# Side-chain chemistry of a nanobody interface with a clostridial PPC domain protein

The site considered here, on a PPC domain-containing protein from Clostridia, is chemically mixed. A helix rich in glutamates lies near a short loop and a set of strands on which aliphatic side chains sit among charged ones. A binder must cover the nonpolar patches while compensating nearby polar groups for the water they lose.

Target sequence: MLKEYEVKNVYMGRLPYGADLIEELTEIVKEKKIKAGKVTVIGAVKQGVISFYDQEEQEYYDEIFDEKLEIANCTGNISLKDAKPMIHAHISFGNEKGEMFGGHLSSGTIIFAGEYIIEEFAGEPFKRGLDKVTGLTLWE

Starting nanobody (VHH): QVQLVESGGALVQPGGSLRLSCAASGFTVSEYYVRWYRQAPGKEREWVAGMSSKSGYASYEDSVKGRFTISRDDARNTVYLQMNSLKPEDTAVYYCNVAVEGGYWGQGTQVTVSS

Predicted starting complex, target first:
């Protein structure tokens, strides 16, 4: 399925020190009433949490990195789940040696310094529902 | 209505311990990132510790790591800050905070570490 959009508003800003990355972005999106869009973030974190989807067990498991890391890339989309905005994002971290690791962005990633761009789309938002084949919450 | 009420602040000697409580109403603490801040006289509020939603991963400012422990009691809808090995530099008003609906703060509880 494909939906065509026009870009509406574009927001740029800074995340507060000590904020939870995904939760803070979600509150901005709710406050601005954004139902469809794209998010990008760069910066640094005091702690990283990523999730990995086990396709056989159809479950997420988390990895926590209790260390200071660069946000090399964080990209996601905005759509609806249960009529509420939801951000689905993936993140790549880099350590002081330049080693990279990443996955699904989950709660627990704590900002040291974060700069975001949110592109709001005009048009009918995608809505997420349970997909029985994958066990994931996908666009319907 | 979202509300946060801090308690447990007291006067303690250096090296002492204290446990702060943040009682929440109007939201479920396990569904949001709840964090502790502190503000010393004449200084800006600074982030101290946080507890992530759902899984409850703890995170800490460097100056308190290893001495402070954040925890959550879902049945009481309360977040705690256990403070050990207290130093005079820990003297501040301590606040809890949640970002739901633009952000809510409690009124704070005074911690004083002094001989």
């Amino acid at each position: 399925m494909l939906k065509e959009y026009e870009v509406k508003n574009v927001y740029m800003g800074r995340l507060p020190y000590g904020a939870d990355l995904i939760e803070e972005l979600t509150e901005i999106v709710k406050e601005k009433k954004i139902k469809a869009g794209k998010v990008t973030v760069i910066g640094a974190v005091k702690q990283g949490v990523i999730s990995f989807y086990d396709q056989e067990e159809q479950e997420y498991y988390d990895e926590i990195f209790d260390e200071k890391l660069e946000i090399a890339n964080c990209t996601g989309n905005i759509s609806l789940k249960d009529a509420k905005p939801m951000i689905h994002a993936h993140i790549s971290f880099g350590n002081e040696k330049g080693e990279m690791f990443g996955g699904h962005l989950s709660s627990g990633t704590i900002i040291f310094a974060g700069e975001y761009i949110i592109e709001e789309f005009a048009g009918e938002p995608f809505k997420r529902g349970l997909d029985k084949v994958t066990g994931l919450t996908l666009w319907e | 209505q979202v509300q946060l009420v801090e308690s447990g602040g007291a006067l303690v000697q250096p090296g002492g311990s204290l446990r702060l409580s943040c009682a929440a109403s109007g939201f479920t603490v396990s569904e949001y990132y709840v964090r502790w801040y502190r503000q010393a006289p004449g200084k800006e509020r600074e982030w101290v510790a946080g507890m992530s939603s759902k899984s409850g991963y703890a995170s800490y400012e460097d100056s308190v790591k290893g001495r402070f422990t954040i925890s959550r009691d879902d049945a009481r809808n309360t977040v705690y800050l256990q403070m050990n090995s207290l130093k005079p530099e820990d003297t501040a008003v301590y606040y809890c905070n949640v970002a739901v609906e633009g952000g809510y703060w409690g009124q704070g509880t005074q911690v004083t570490v002094s001989s």

Residues are numbered sequentially along each chain, not by an antibody scheme. All structures and outcomes reflect a computational prediction of the interface, not a laboratory measurement. Substitutions are always in the binder, and each variant is compared with the reference, the best design up to that point.

## 1. Y33N

Swapping in Y33N is predicted to leave a much weaker binder. In the reference, this CDR1 tyrosine lies against target G18, A19, D20, E23 and I110, hydrogen-bonding to the G18 backbone and, through its own backbone, to E23. With asparagine, no reliable complex emerges, perhaps because the short amide cannot span the same surface.

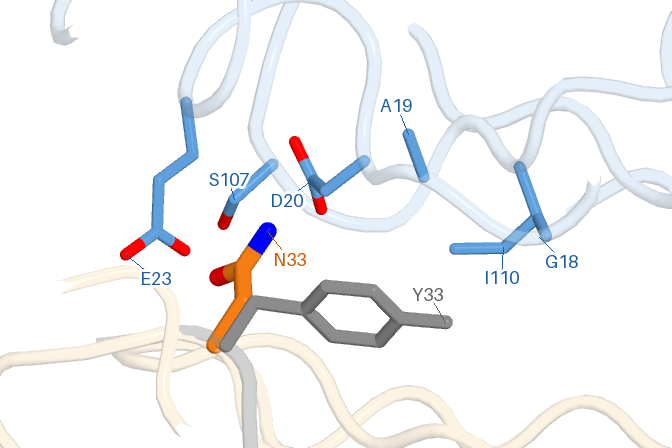
Y33N laid onto the reference pose near target G18, A19, D20, E23 and I110, with the old side chain gray, the new one orange and the target's residues blue. These views use one predicted model apiece and draw its polar contacts as dashes; the text counts only contacts that most of the models share.

## 2. Y57I

Grafting Y57I onto the reference improves its modelled grip on the target. The CDR2 tyrosine touches target V49, D62 and I64 and hydrogen-bonds to that aspartate. Isoleucine keeps only the nonpolar neighbors, V49 and I64, and binder E101 loses its backbone hydrogen bond to target E27. A compact aliphatic group seems to suit this patch well enough to outweigh both losses. Y57I is carried forward.

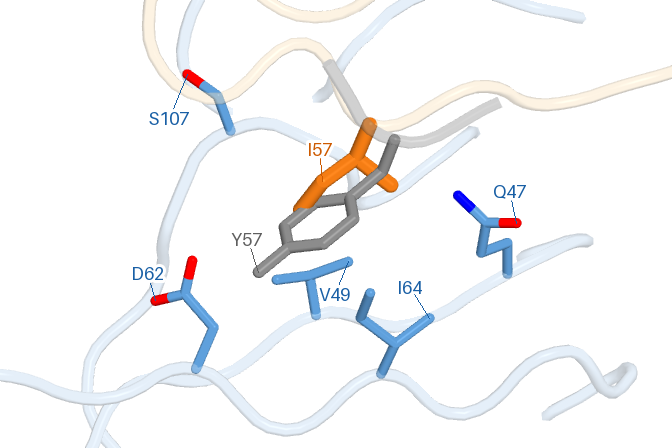
Y57I beside target V49, D62 and I64.

## 3. S52N and S59M

With S52N and S59M, affinity is expected to fall sharply. Both serines belong to CDR2, with S52 resting against target S107 and S59 against target I110. The variant cannot be placed with confidence. Larger side chains may crowd these close contacts, though neither substitution can be singled out.

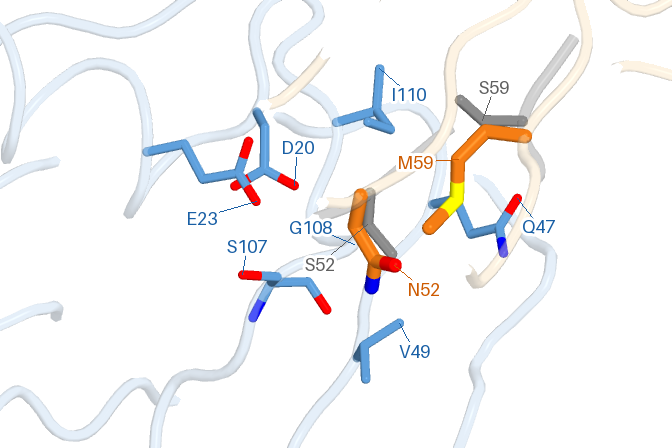
S52N and S59M among target D20, Q47, S107, G108 and I110.

## 4. A58L and A99R

The variant with A58L and A99R is predicted to bind better. In CDR2, leucine preserves the alanine's backbone hydrogen bond to target Q47. In CDR3, A99 only grazes target E24 and E27, whereas arginine lies along E24, E27 and I28 and forms salt bridges with E24 and E31.

Elsewhere, binder S52 trades its contact with target S107 for hydrogen bonds to D20 and the G108 backbone, and the backbone of binder G102 bonds to target E31. A long cation is a natural match for the acidic helix, but this comparison cannot apportion the gain. Both substitutions enter the reference.

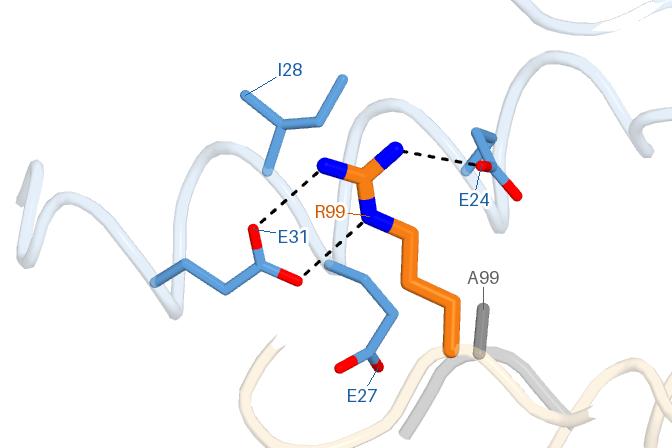
A99R beside target E24, E27, I28 and E31.

## 5. I57N and G102H

Applied to the reference, I57N and G102H strongly disfavor predicted binding. I57 now meets target V49, I64 and G108, while G102 in CDR3 supplies its backbone bond to target E31. The variant has no dependable binding mode. An amide is plausibly a poor partner for the aliphatic patch, although the histidine may also contribute.

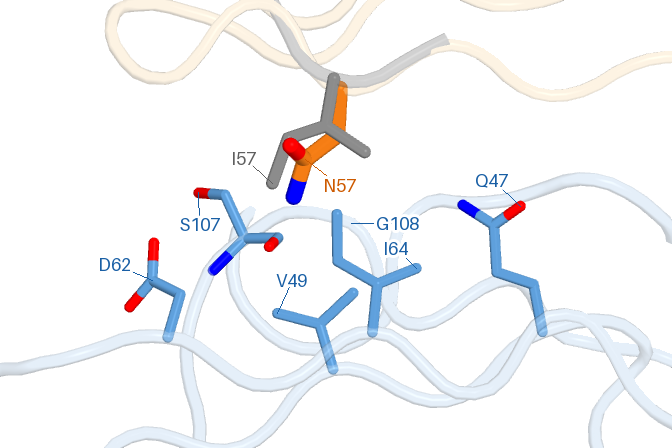
I57N laid onto the reference pose near target V49, I64 and G108.

## 6. Y32D and S53Y

Introducing Y32D and S53Y is expected to weaken the binder greatly. Y32 in CDR1 leans on target E27, and S53 in CDR2 now hydrogen-bonds to target E23 through both backbone and side chain. No convincing complex is found. Aspartate would bring negative charge to an acidic helix, and tyrosine would displace the serine hydroxyl; either could be costly.

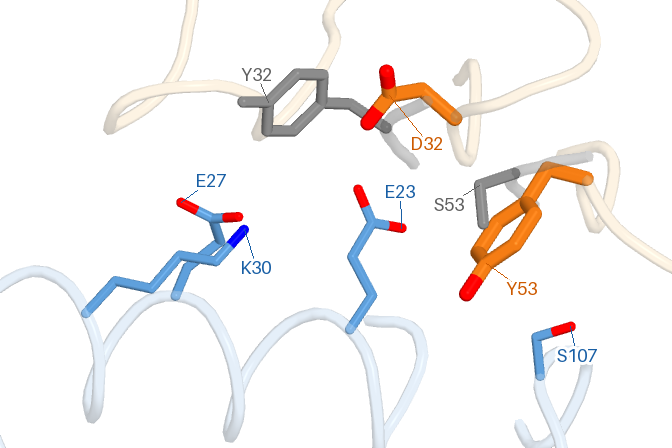
Y32D and S53Y near target E23, E27, K30 and S107.

## 7. Y33H and S53V

Grafting Y33H and S53V onto the reference greatly loosens its predicted grip. Both original residues engage target E23, and the variant's placement is too uncertain to assign new contacts. Histidine is aromatic but probably too short to reproduce the tyrosine's bond to target G18, while valine has no hydroxyl to offer E23.

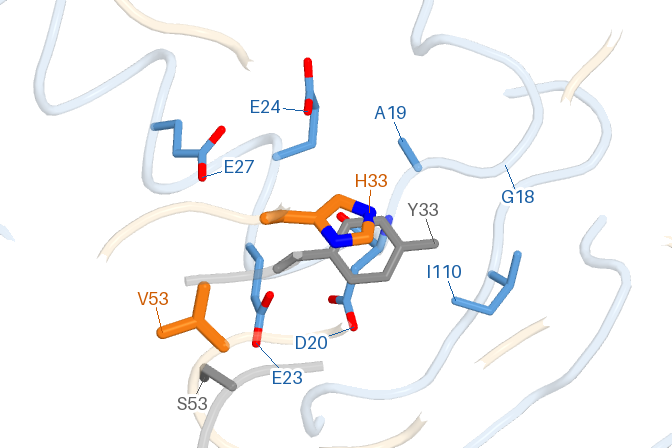
Y33H and S53V near target G18, A19, D20, E23 and I110.

## 8. Y33K and E101N

With Y33K and E101N, computed affinity drops steeply. E101 in CDR3 only brushes target E27 and E31, whereas Y33 makes extensive contact, and the variant settles into no trustworthy pose. Loss of the tyrosine is the likelier cause, which would mean that a positive charge near target D20 and E23 cannot stand in for it.

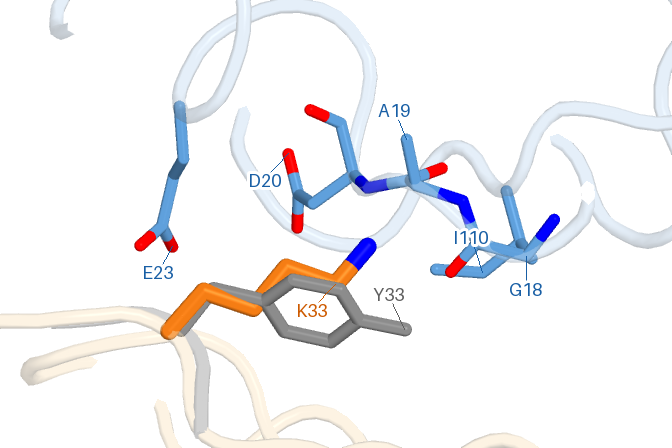
Y33K laid onto the reference pose near target G18, A19, D20, E23 and I110.

## 9. V100I

The V100I variant is expected to bind about as well as the reference. Valine and isoleucine at this CDR3 position both make only marginal contact with target E27, so the extra carbon apparently finds little to cover. Binder Y33 loses its packing against target G18 but keeps the hydrogen bond. The reference retains valine.

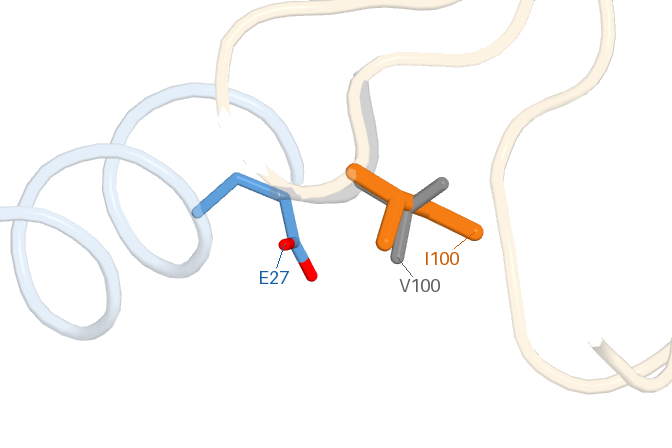
V100I beside target E27.

## 10. R99S

Applied to the reference, R99S heavily disfavors modelled binding. Serine scarcely reaches target E24 and E27, and the arginine's salt bridges to E24 and E31 and its contact with I28 disappear. Binder Y32 also leaves target E27, while binder S52 gives up its bonds to target D20 and G108 and returns to S107.

Because L58 is still present, this variant isolates the importance of R99. The arginine appears both to pair with the helix and to help seat the other loops.

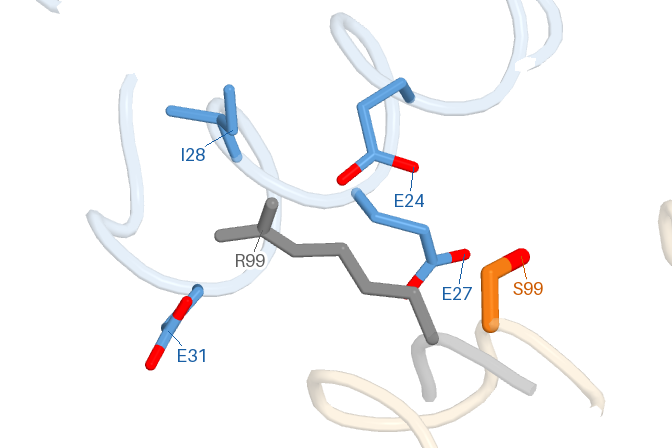
R99S beside target E24, E27, I28 and E31.

## 11. Y33F and S53F

Swapping in Y33F and S53F is predicted to give a weaker binder. F33 still covers target A19, D20 and I110 but loses G18 and E23. F53 keeps the backbone bond to E23, with a ring contact replacing the side-chain hydrogen bond. New bonds from binder K54 to target E23 and from binder S55 to target S107 do not compensate. The missing hydroxyls are a plausible cause, though their separate costs are unknown.

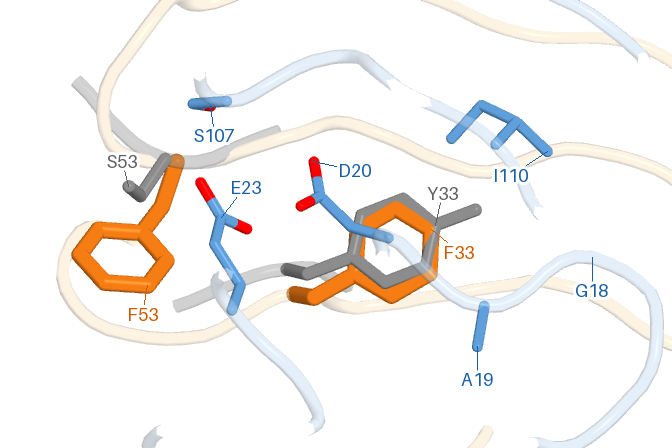
Y33F and S53F among target G18, A19, D20, E23 and I110.

## 12. S59T

Grafting S59T onto the reference loosens its computed grip. Threonine keeps the serine's contact with target I110 and additionally touches and hydrogen-bonds to target Q47, while binder S52 regains S107. However, binder L58 loses its backbone bond to Q47. The added methyl may shift this stretch of CDR2, exchanging a backbone interaction for a less useful one.

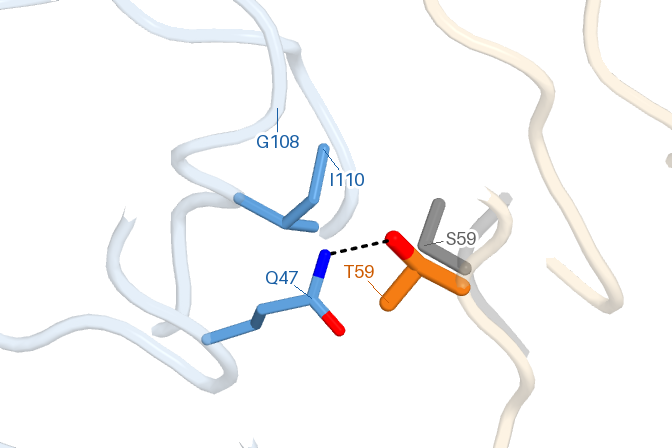
S59T near target Q47, G108 and I110.

## 13. T28A and V100I

With T28A and V100I, affinity is predicted to stay about level. Neither threonine nor alanine at CDR1 position 28 has a lasting target contact, and I100 again just skims target E27. A hydrogen bond appears between binder S55 and target S107 without evident benefit. Both positions seem peripheral, and neither substitution is kept.

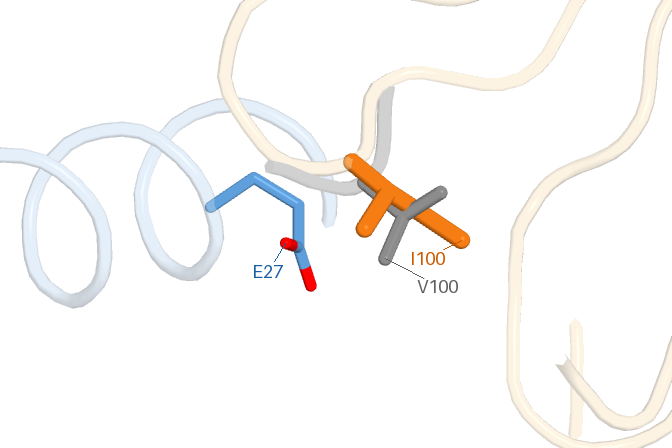
V100I next to target E27.

## 14. Y33M and S59R

The variant with Y33M and S59R is expected to bind far worse. Y33 and S59 both adjoin target I110, and after their replacement the binder's position cannot be established. Methionine lacks the tyrosine's flat ring and hydroxyl, and arginine is bulky for a position where even threonine is unfavorable, so both may contribute.

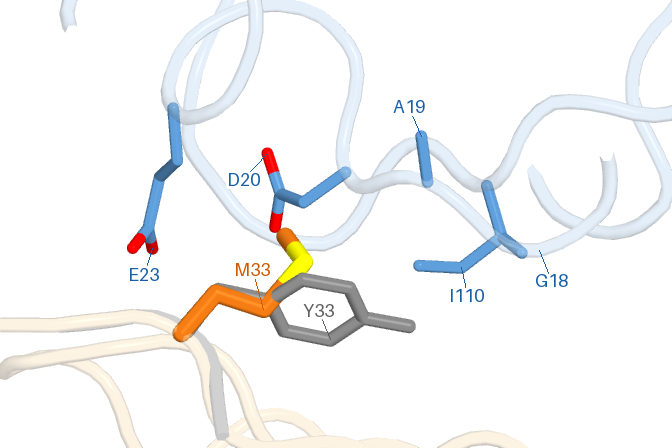
Y33M laid onto the reference pose near target G18, A19, D20, E23 and I110.

## 15. S55K and G102K

Applied to the reference, S55K and G102K favor predicted binding. S55 in CDR2 has no persistent partner, but lysine forms a salt bridge with target D62. K102 lies against target E31 in place of the glycine's backbone bond, without a salt bridge. Binder E101 gains a backbone bond to target E27 and contacts with K30 and E31, while binder R99 loses packing against target E24 but keeps the ion pair.

Added positive charge plausibly complements these acidic margins, though the lysines are not tested separately. Both are carried forward.

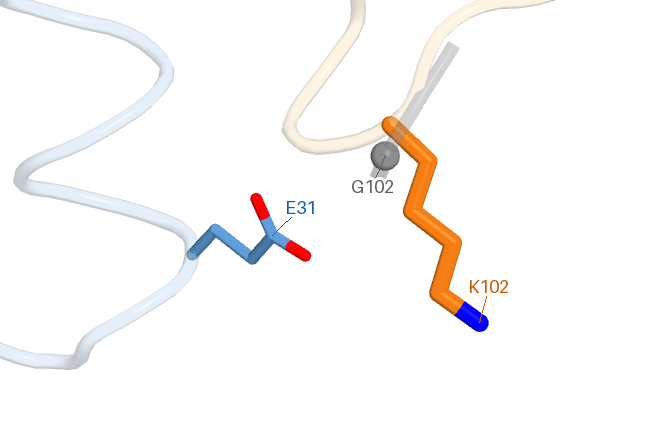
G102K beside target E31.

## 16. Y33T and R35N

Swapping in Y33T and R35N is expected to leave a far weaker binder. Threonine hydrogen-bonds to target E23 and touches D20, but gives up the tyrosine's hold on G18, A19 and I110. In CDR1, R35 forms a salt bridge with target E24, whereas N35 merely grazes G18. Binder I57 also loses target I64, although binder R99 recovers its packing against E24. The shorter side chains appear to leave the middle of the interface underfilled.

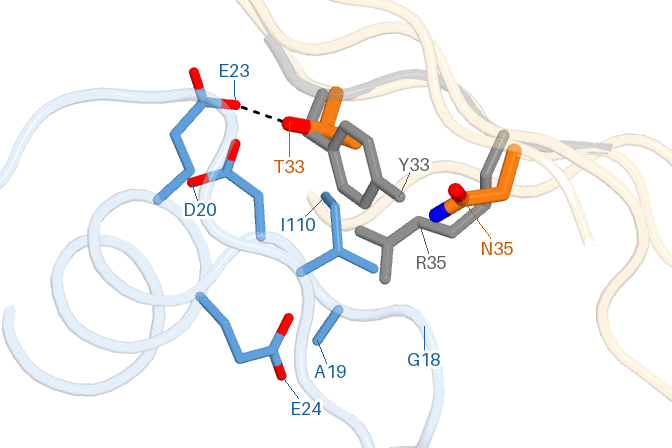
Y33T and R35N among target G18, A19, D20, E23, E24 and I110.

## 17. E101L and K102G

Grafting E101L and K102G onto the reference loosens its predicted grip. Neither new residue stays in touch with the target, so the contacts with its E27, K30 and E31 from these positions lapse. Binder S52 loses its bonds to target D20 and G108, and binder I57 loses target I64, while binder R99 packs closer to E24. Releasing this end of CDR3 may unsettle the wider interface, but neither substitution is isolated.

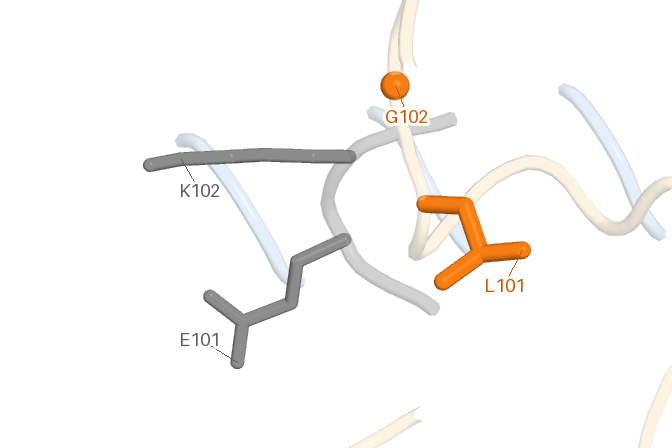
E101L and K102G, with the old binder laid onto the new pose and no target residue close enough to be drawn.

## 18. R35K and S52N

With R35K and S52N, modelled affinity decreases greatly. Lysine keeps the arginine's charge yet loses the salt bridge to target E24 and only skirts G18. N52 retains the serine's hydrogen bond to target D20 but not its contact with S107 or its bond to G108. Reach and shape seem to matter at these positions, beyond charge or polarity alone.

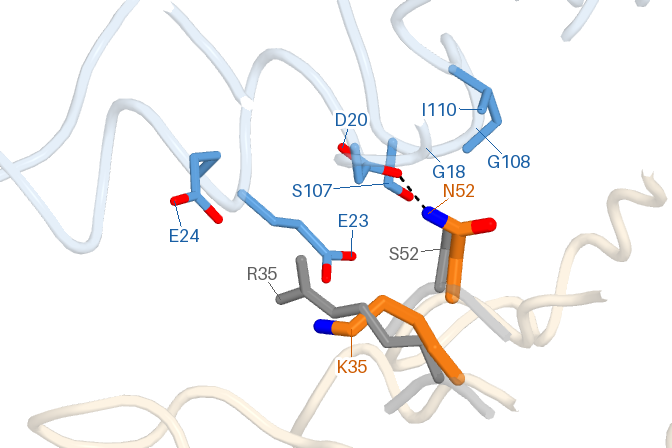
R35K and S52N near target G18, D20, E24, S107 and G108.

## The resulting design and what the target asks of a binder

The best design is variant 15, which combines S55K, Y57I, A58L, A99R and G102K. It is predicted to bind far better than the starting nanobody, through a confidently modelled interface.

Final sequence: QVQLVESGGALVQPGGSLRLSCAASGFTVSEYYVRWYRQAPGKEREWVAGMSSKKGILSYEDSVKGRFTISRDDARNTVYLQMNSLKPEDTAVYYCNVRVEKGYWGQGTQVTVSS

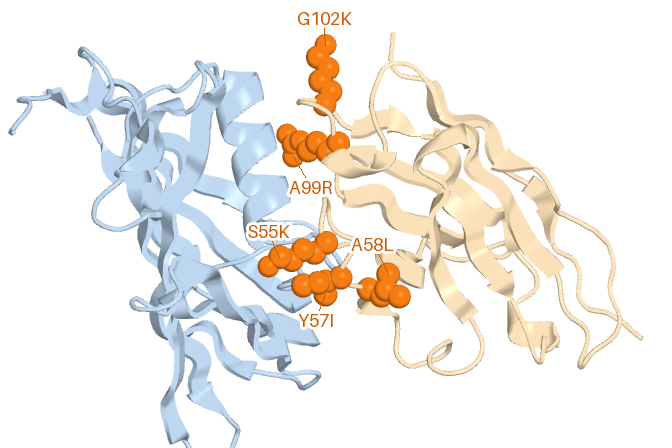
The whole final complex, with the target pale blue, the binder pale orange and the side chains that differ from the start as orange spheres.

The predictions favor a tyrosine at binder position 33, spanning the target's G18–D20 loop, E23 and I110; every variant replacing it fares worse. On the acidic helix they favor long cations, most clearly R99 against target E24 and E31, and probably R35 against E24. Binder K55 and K102, supported only as a pair, extend the positive charge toward target D62 and E31. The patch at target V49 and I64 prefers an aliphatic residue such as binder I57, and binder positions 52, 53 and 59 appear best served by serine.

Binder framework residues also contribute, although no variant tests them: W47 covers target Y17, G18, K46 and I110, and binder E61, D62 and K65 pair with target K46, K68 and D66, respectively. Binder positions 28 and 100 tolerate the small changes tried. The predictions argue against shortening the arginines, enlarging the close-fitting serines, removing the tyrosine's ring or hydroxyl, and, more tentatively, placing a polar side chain on the aliphatic patch or a new acid against the helix.